# Fitting a Minibinder to a Response Regulator Domain

A methionine sits on a helix of the target, a response regulatory domain-containing protein from Alphaproteobacteria, with acidic residues and nonpolar side chains nearby. This mixed surface was the site for a helical minibinder of 93 residues.

Target sequence: MTELCRVLYVDDDPDLRSMAELALGTVGGLAVTLCADGAQAPMLARVSQAQMVLLDVVMPGLDGPGTLAALRADDFTASLPVLFVTAKDTDAERAELLALGAVGVITKPLDLMGMAAQVKAIWAGLPGE

Starting binder sequence: EKIDLEKFSVQDLVEIFKEAIKEGKLDSLKLKLYEIYLELKGDEFEVDEKFAEKLQKLMENGKPTVEEIFEVVAELVRFLREYRKRKKKKKKQ

In silico complex, binder last:
């Protein structure tokens, strides 16, 4: 079982990127690459060798679903597990995001103390290959 | 040293917090959080009473936990973001 070590966090909000780095990196011990622009996510995931992508749903320009599509269209990132991060918490909205192929959904506001454990638990539950 | 809210970012707060965790100085961090709160109040920025109570309890705790401090930091991040939005709006007018 490969341990989760490297994640890409995609969010256009610089404050949320800093909070995510704190939660996932400083508290959680993960190597976090931050991405402000969904269009750059495939390139940054590749160069950072990210194992998982955490992806904000609502962003200007290329939004979360659009960014997921871009990741799937890139041969190097097409198989990466994606977690959506969203303020929307209805069953219907969660079902839509999962139907796009996400492996899970994390609800805002970010849980600084628990977020890394949640992400790691999701990773551990994925097929091992 | 006095905090200049117009130049103090969420990233600055996060870095102060990271340093406090690394050095094990969470007690001194609560004093910095209280200073930020006072600067917000000094600029007549409204902070709700529930937050003021939470901050007061934190200041009375001689050995605050990381979780207690995180709760205050999350609220201060929200207030700092709101404060900066109001300052940007005034500059454009």

Every structure and outcome here reflects a computed view of the interface, and none was measured in a laboratory.

The starting binder met the target with helices 1 and 4. Its V10, V14, F17, F70 and V77 supplied nonpolar packing, while its K18, R81 and R84 formed salt bridges. Each candidate was made from the running best, initially this starting design, and compared with it.

## 1. V14->L and R81->E

Binder V14, on helix 1, lay against target S18 and L22, while binder R81, on helix 4, formed salt bridges with target D13 and D15. With V14->L and R81->E, the binder was predicted to bind the target much less tightly, and both changes were dropped.

No reliable binding arrangement emerged. Glutamate would probably be repelled by the aspartates, and leucine might crowd the target helix, but this candidate could not separate the two effects.

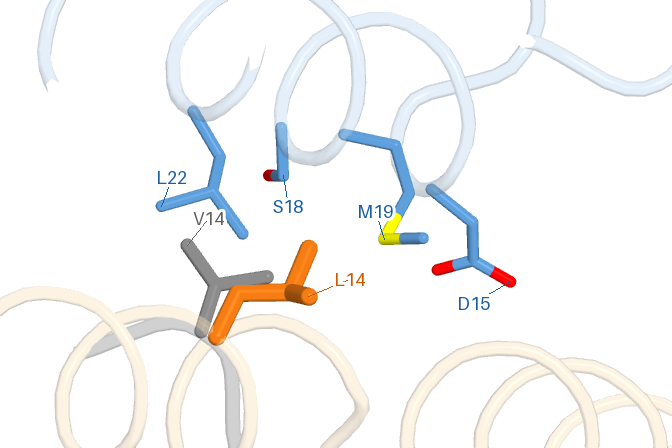
V14->L, with the variant overlaid on the earlier design's pose, shows the old side chain in gray, the new one in orange and target D15, S18, M19 and L22 in blue. Throughout, dashed lines are the polar contacts of just the one model drawn; the discussion ignores those that don't recur across predictions.

## 2. K18->E

Binder K18 paired with target E21 and rested against target T26. The K18->E variant's predicted affinity for the target decreased, so lysine stayed.

The variant could not be placed on the target with confidence. Reversing the charge likely turned an attraction to E21 into a repulsion.

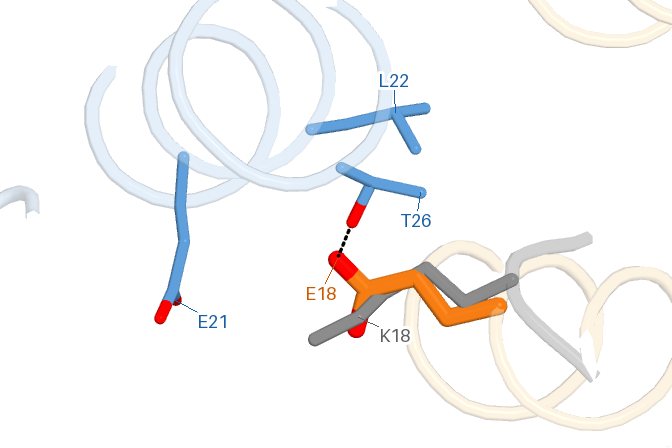
K18->E is shown beside target E21, L22 and T26.

## 3. V10->Y

Binder V10, on helix 1, sat against target D15. With V10->Y in place, modelled binding was weaker than for the running best, and valine was kept.

The complex was too uncertain to assign new contacts. A large aromatic ring may have been hard to accommodate where a compact valine had met the target.

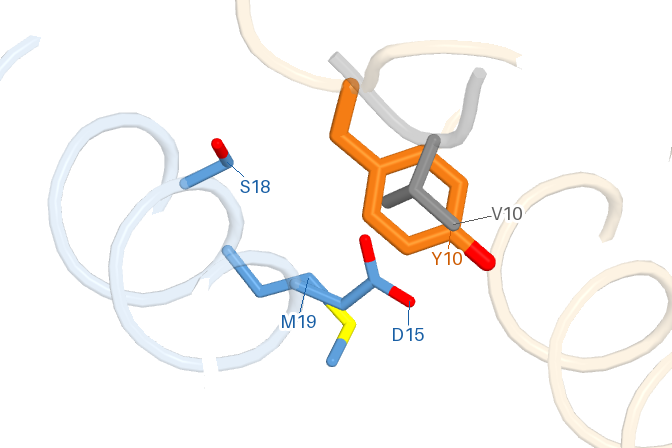
V10->Y is shown with target D15, S18 and M19.

## 4. F70->Y and R84->K

On helix 4, binder F70 occupied a nonpolar patch formed by target L22, V27, L112 and M113, and binder R84 formed a salt bridge with target D15. Together, F70->Y and R84->K were predicted to be roughly neutral for binding, and neither was carried forward.

Y70 contacted target M19 and L112, K84 had no lasting partner, and binder V77 lost its contact with M19. The interface seemed to tolerate another aromatic ring and the loss of the R84 salt bridge, although opposing effects could have cancelled.

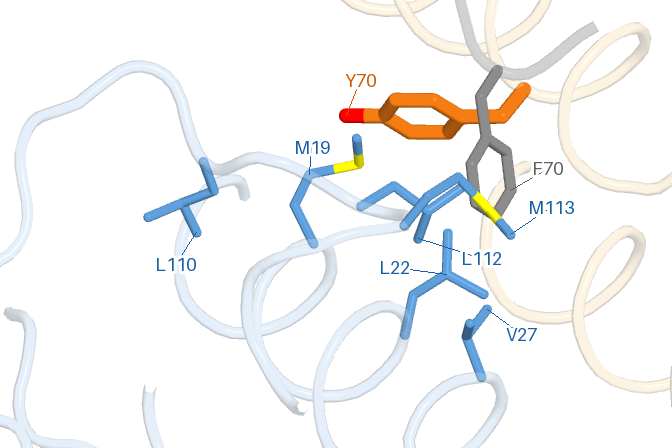
F70->Y is shown among target M19, L22, V27, L110, L112 and M113.

## 5. F17->W

Binder F17, on helix 1, leaned on target L22. In the F17->W variant, predicted recognition of the target was poorer than in the running best, and the change was discarded.

No dependable pose was found. Tryptophan preserves aromatic character, so its greater bulk or different shape was the more plausible difficulty.

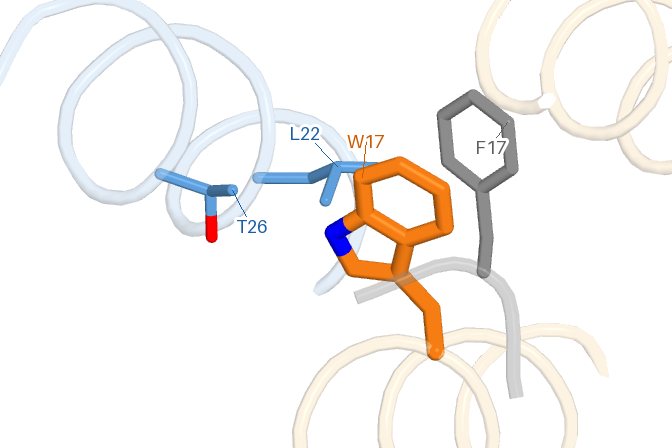
F17->W is shown next to target L22 and T26.

## 6. F70->N

This candidate replaced binder F70 alone, the ring that met target L22, V27, L112 and M113. With F70->N, the binder was expected to hold the target less tightly, so phenylalanine remained.

The binding geometry became uncertain. A small polar amide would cover this nonpolar patch poorly, whereas the tyrosine of candidate 4 had retained a broad ring.

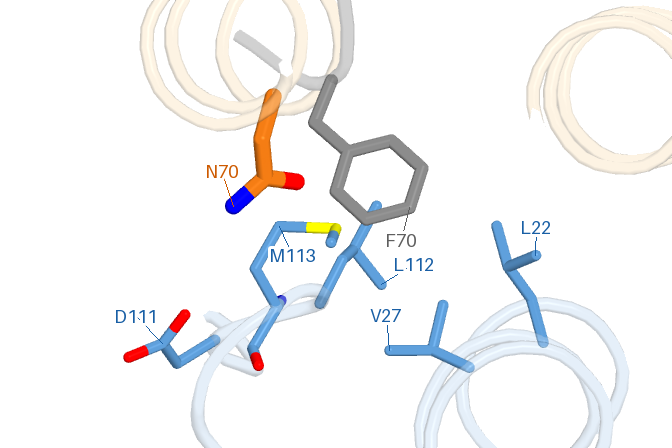
F70->N is shown with target L22, V27, D111, L112 and M113.

## 7. R78->Y

Binder R78, on helix 4, made no consistent contact with the target. The R78->Y variant's computed affinity increased greatly, and it became the running best.

Y78 packed against target M19, P109 and L112 and formed a hydrogen bond to the backbone of target L110. Elsewhere, binder F70, A74 and R81 gained contacts with target A23, M113 and L16, respectively. Tyrosine probably suited this spot because its ring could cover nonpolar side chains while its hydroxyl reached a polar backbone group in the loop. The other gains suggested that helix 4 as a whole had settled more closely.

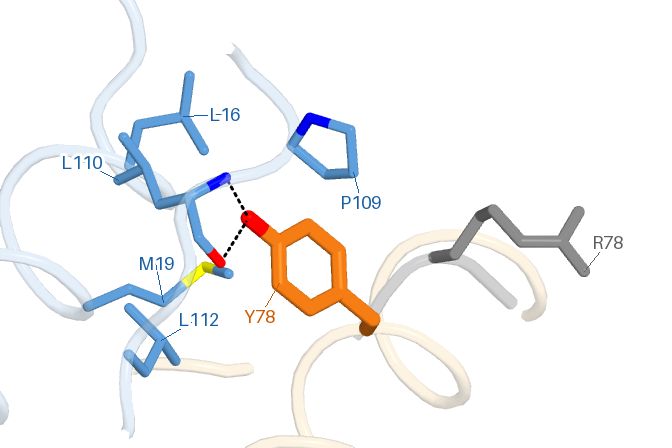
R78->Y is shown among target L16, M19, P109, L110 and L112.

## 8. Y78->I

Binder Y78 now spanned target M19, P109 and L112 and bonded to the L110 backbone. With Y78->I in place, predicted binding was much weaker than for the running best, and tyrosine was retained.

I78 made no persistent contact. Binder E67 gained a contact with target M113, but binder K18, F70 and E71 lost theirs with target T26, A23 and M113, respectively. Hydrophobicity alone appeared insufficient, since isoleucine lacks both the reach and the hydroxyl of tyrosine.

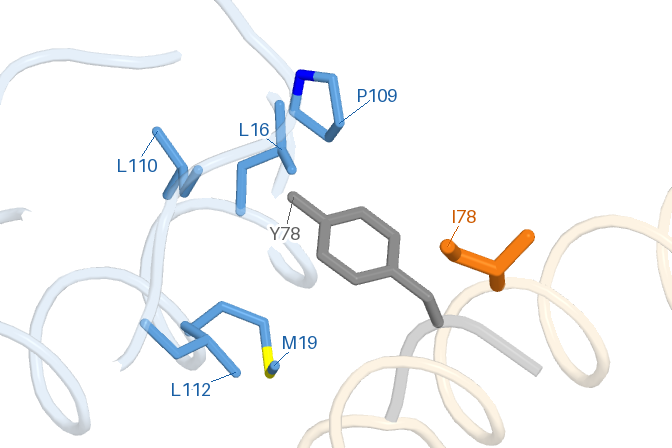
Y78->I is shown with target L16, M19, P109, L110 and L112.

## 9. E67->L and A74->V

On helix 4, binder E67 only grazed target M113, while binder A74 fitted against target L112 and M113. Relative to the running best, E67->L with A74->V was predicted to be highly detrimental to binding, and the pair was rejected.

L67 merely brushed target V27 and M113, and V74 kept only L112. Binder Y78 also lost target P109, and binder R81 lost target L16. The branched valine may have propped the helix away from the surface, though the change at position 67 could have shared the blame.

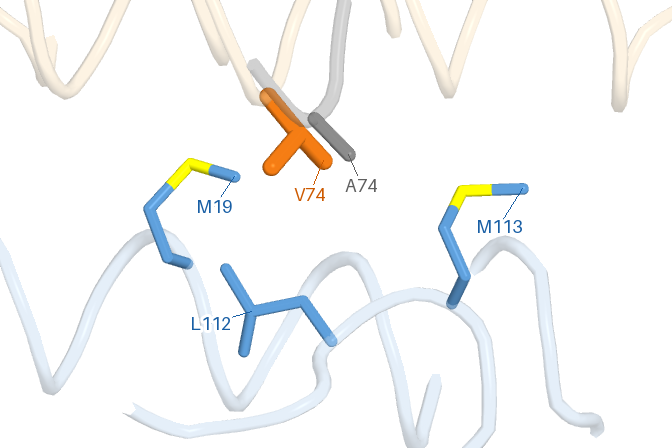
A74->V is shown near target M19, L112 and M113.

## 10. Y78->D

Aspartate replaced binder Y78, which had contacted target M19, P109, L112 and the L110 backbone. In the Y78->D variant, modelled recognition of the target was far poorer than in the running best, which stood unchanged.

No convincing placement was obtained. A short, charged side chain would likely miss the backbone partner and be costly to strip of water among nonpolar neighbours.

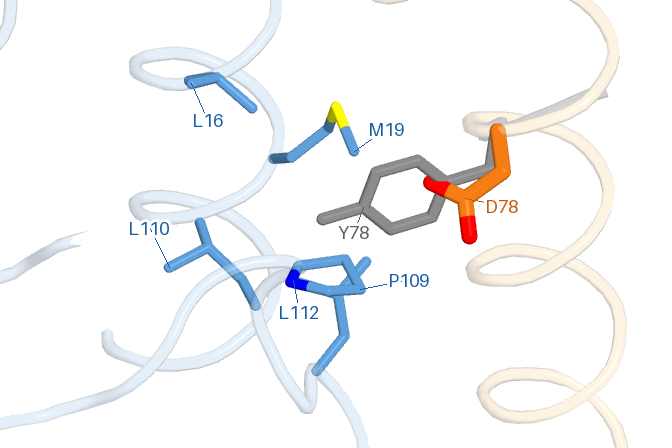
Y78->D, with the variant overlaid on the earlier design's pose, is shown with target L16, M19, P109, L110 and L112.

## 11. V14->A and D43->N

Binder V14 touched target S18 and L22, whereas binder D43, on helix 2, had no regular target partner. With V14->A and D43->N, the binder was predicted to bind more tightly, and both changes entered the running best.

A14 retained only L22, and N43 remained unengaged. Binder F17 gained target T26 and binder K18 gained target L22, although binder A74 lost target M113. A smaller residue at position 14 may have let helix 1 approach more closely, but its effect was not isolated from that of D43->N.

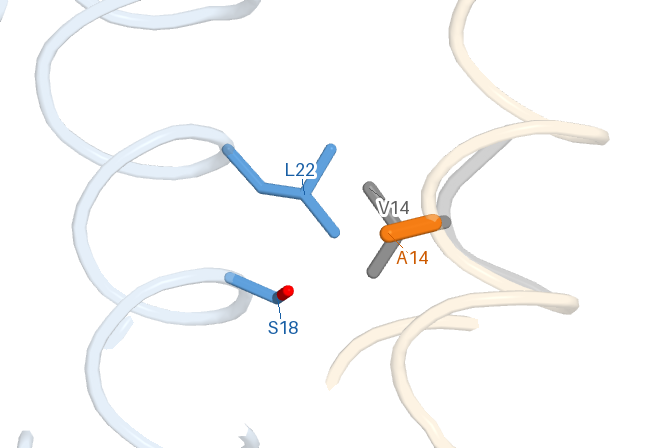
V14->A is shown beside target S18 and L22.

## 12. Q11->N

Binder Q11, on helix 1, made only glancing contact with target P14 and S18. The Q11->N variant's predicted affinity was essentially maintained, and the running best kept glutamine.

N11 formed a hydrogen bond with target S18. Such a bond may bring little net gain when it replaces bonds that both partners could otherwise make with water.

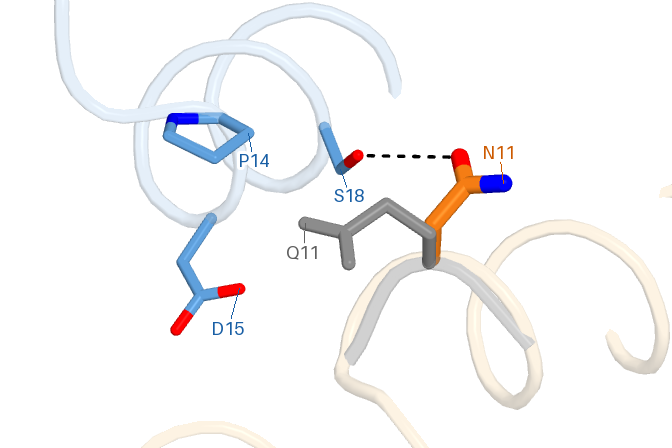
Q11->N is shown with target P14, D15 and S18.

## 13. E71->I and V77->W

On helix 4, binder E71 rested on target M113 and binder V77 on target M19. With E71->I and V77->W in place, computed binding was far weaker than for the running best, and neither was kept.

I71 still met M113, and W77 spread across target D15, L16, M19 and L112. However, binder V10 and Y78 both lost M19, and binder R81 lost L16. Tryptophan may have gained its contacts by displacing useful neighbours, although a cost from E71->I could not be excluded.

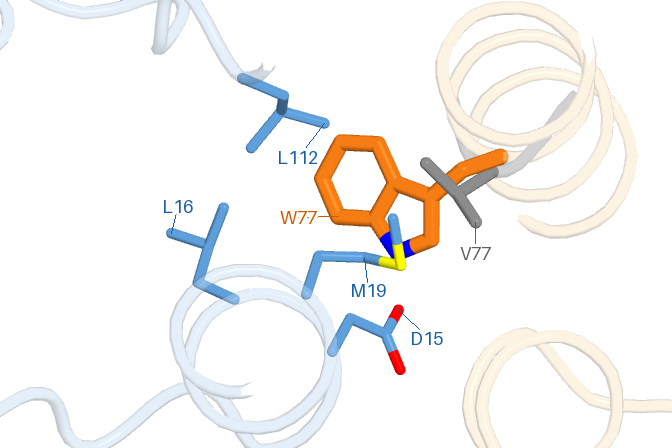
V77->W is shown among target D15, L16, M19 and L112.

## 14. K18->Y and Y78->V

Binder K18 paired with target E21 and lay along target L22 and T26, while binder Y78 engaged target M19, P109, L112 and the L110 backbone. The combination of K18->Y and Y78->V was predicted to be strongly detrimental to binding and was set aside.

The variant had no well-defined pose. Tyrosine could not reproduce the lysine's salt bridge, nor valine the tyrosine's hydrogen bond. Earlier single changes at these positions suggested that both losses mattered, in unknown proportions.

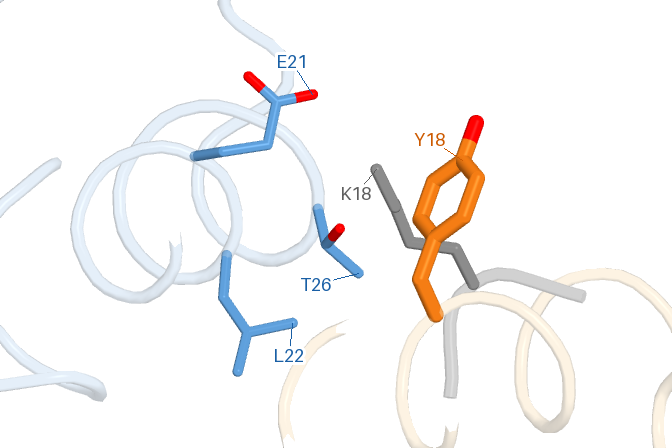
K18->Y is shown beside target E21, L22 and T26.

## 15. V77->L

Binder V77, which touched target M19, was here changed alone. In the V77->L variant, predicted recognition of the target improved, making it the new running best.

L77 also packed against M19, so the contacts did not explain the gain. Leucine's slightly longer reach may have filled the space beside the methionine more snugly.

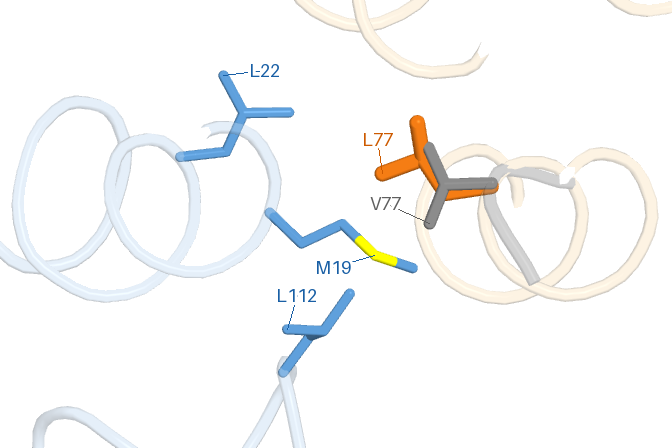
V77->L is shown with target M19, L22 and L112.

## 16. E39->A

Binder E39, on helix 2, had no sustained contact with the target. With E39->A, the binder was predicted to bind about as tightly as before, and the change was not adopted.

A39 likewise found no partner. The lost charge was probably too remote to affect the interface.

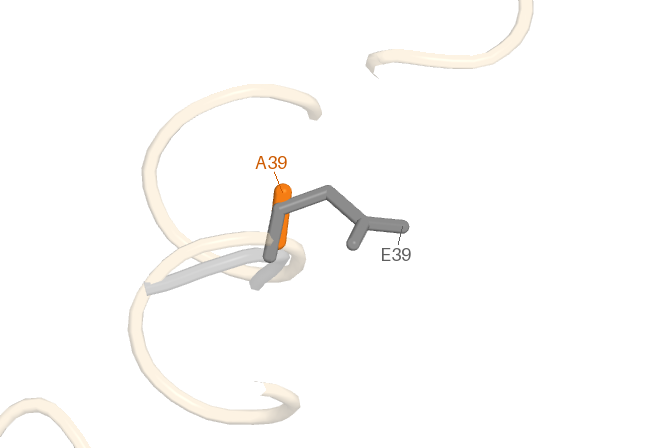
E39->A is shown with no target residue close enough to draw.

## 17. L5->I

Binder L5 lay in a loop and did not steadily engage the target. The L5->I variant's modelled affinity was about unchanged, and leucine stayed.

I5 also remained clear of the target, so the different branching presumably had no interface packing to alter.

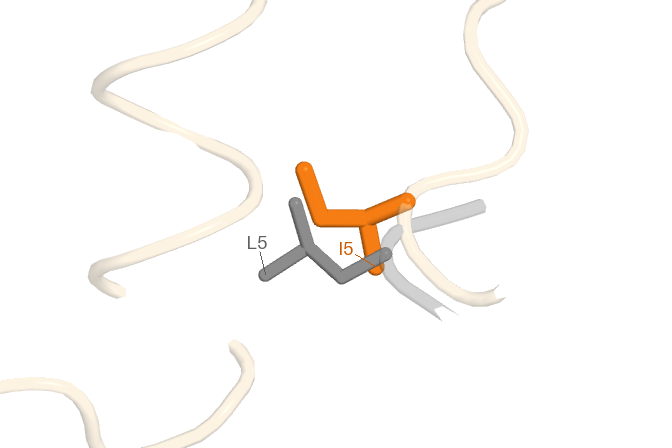
L5->I is shown without any nearby target residue.

## 18. Q56->R

Binder Q56, on helix 3, lacked a stable target contact. With Q56->R in place, expected binding was about the same as for the running best, which was retained.

R56 gained no contact either. Although the site contains acidic residues, the added positive charge was apparently too far away to benefit.

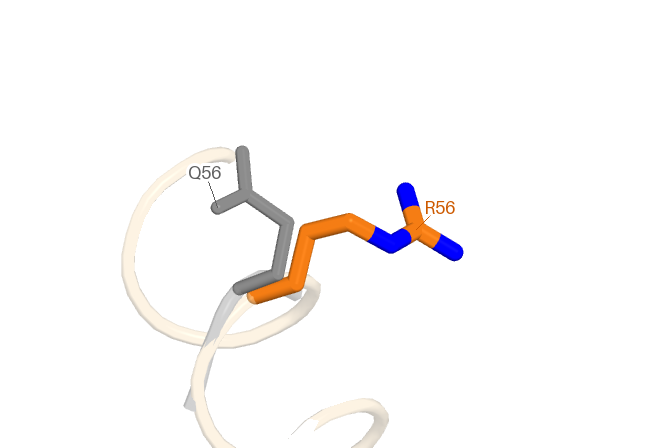
Q56->R is shown with no target residue in drawing range.

## 19. L77->I

Binder L77 lay against target M19. Relative to the running best, L77->I was predicted to be detrimental to binding, so leucine was kept.

I77 still touched M19, leaving the difference unexplained by contacts alone. Because the two residues are isomers, shape was the likely cause: isoleucine, like valine, branches next to the backbone, which restricts its packing and suits a helix less well.

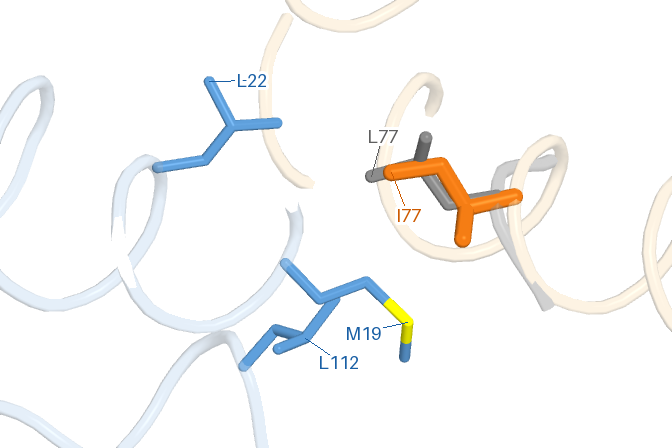
L77->I is shown with target M19, L22 and L112.

## The resulting design

The overall best was candidate 15, which carried V14->A, D43->N, V77->L and R78->Y. It was predicted to bind far better than the starting design, and its interface was modelled with confidence.

Final binder sequence: EKIDLEKFSVQDLAEIFKEAIKEGKLDSLKLKLYEIYLELKGNEFEVDEKFAEKLQKLMENGKPTVEEIFEVVAELLYFLREYRKRKKKKKKQ

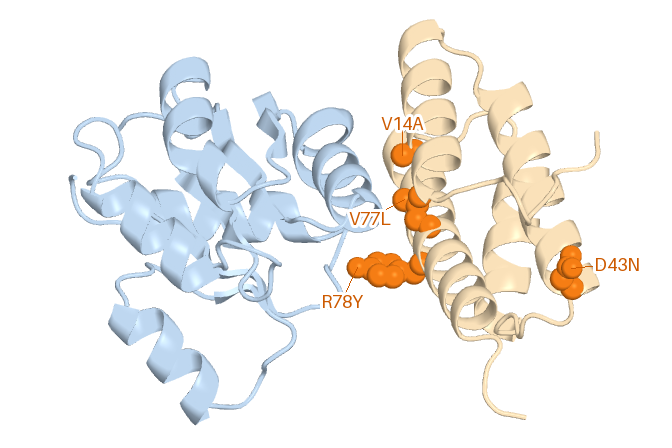
The whole final complex is shown with the target in pale blue, the binder in pale orange and the side chains that differ from the start as orange spheres.

## What this target wants from a binder

The predictions favored a closely fitted nonpolar face on binder helix 4. Its clearest feature was tyrosine at position 78, covering target M19, P109 and L112 and hydrogen bonding to the L110 backbone; isoleucine and aspartate were very poor substitutes. Binder position 77 did better with leucine against target M19 than with valine or isoleucine. Position 70 favored an aromatic ring over a small polar group for the patch around target L22, V27, L112 and M113.

On binder helix 1, valine at position 10 and phenylalanine at 17 were preferred to the bulkier residues tried. Alanine at binder positions 14 and 74 also accompanied better predicted binding, though that evidence came only from paired changes.

Around this core, the favored design set binder K18 opposite target E21 and binder R81 opposite target D13 and D15, with only the lysine tested on its own. Single changes away from the interface made little difference. Overall, the predictions favored keeping these charge pairs and the tyrosine anchor, while avoiding acidic residues opposite the target's carboxylates, small polar groups on its nonpolar patch, and bulk that could crowd neighbouring contacts.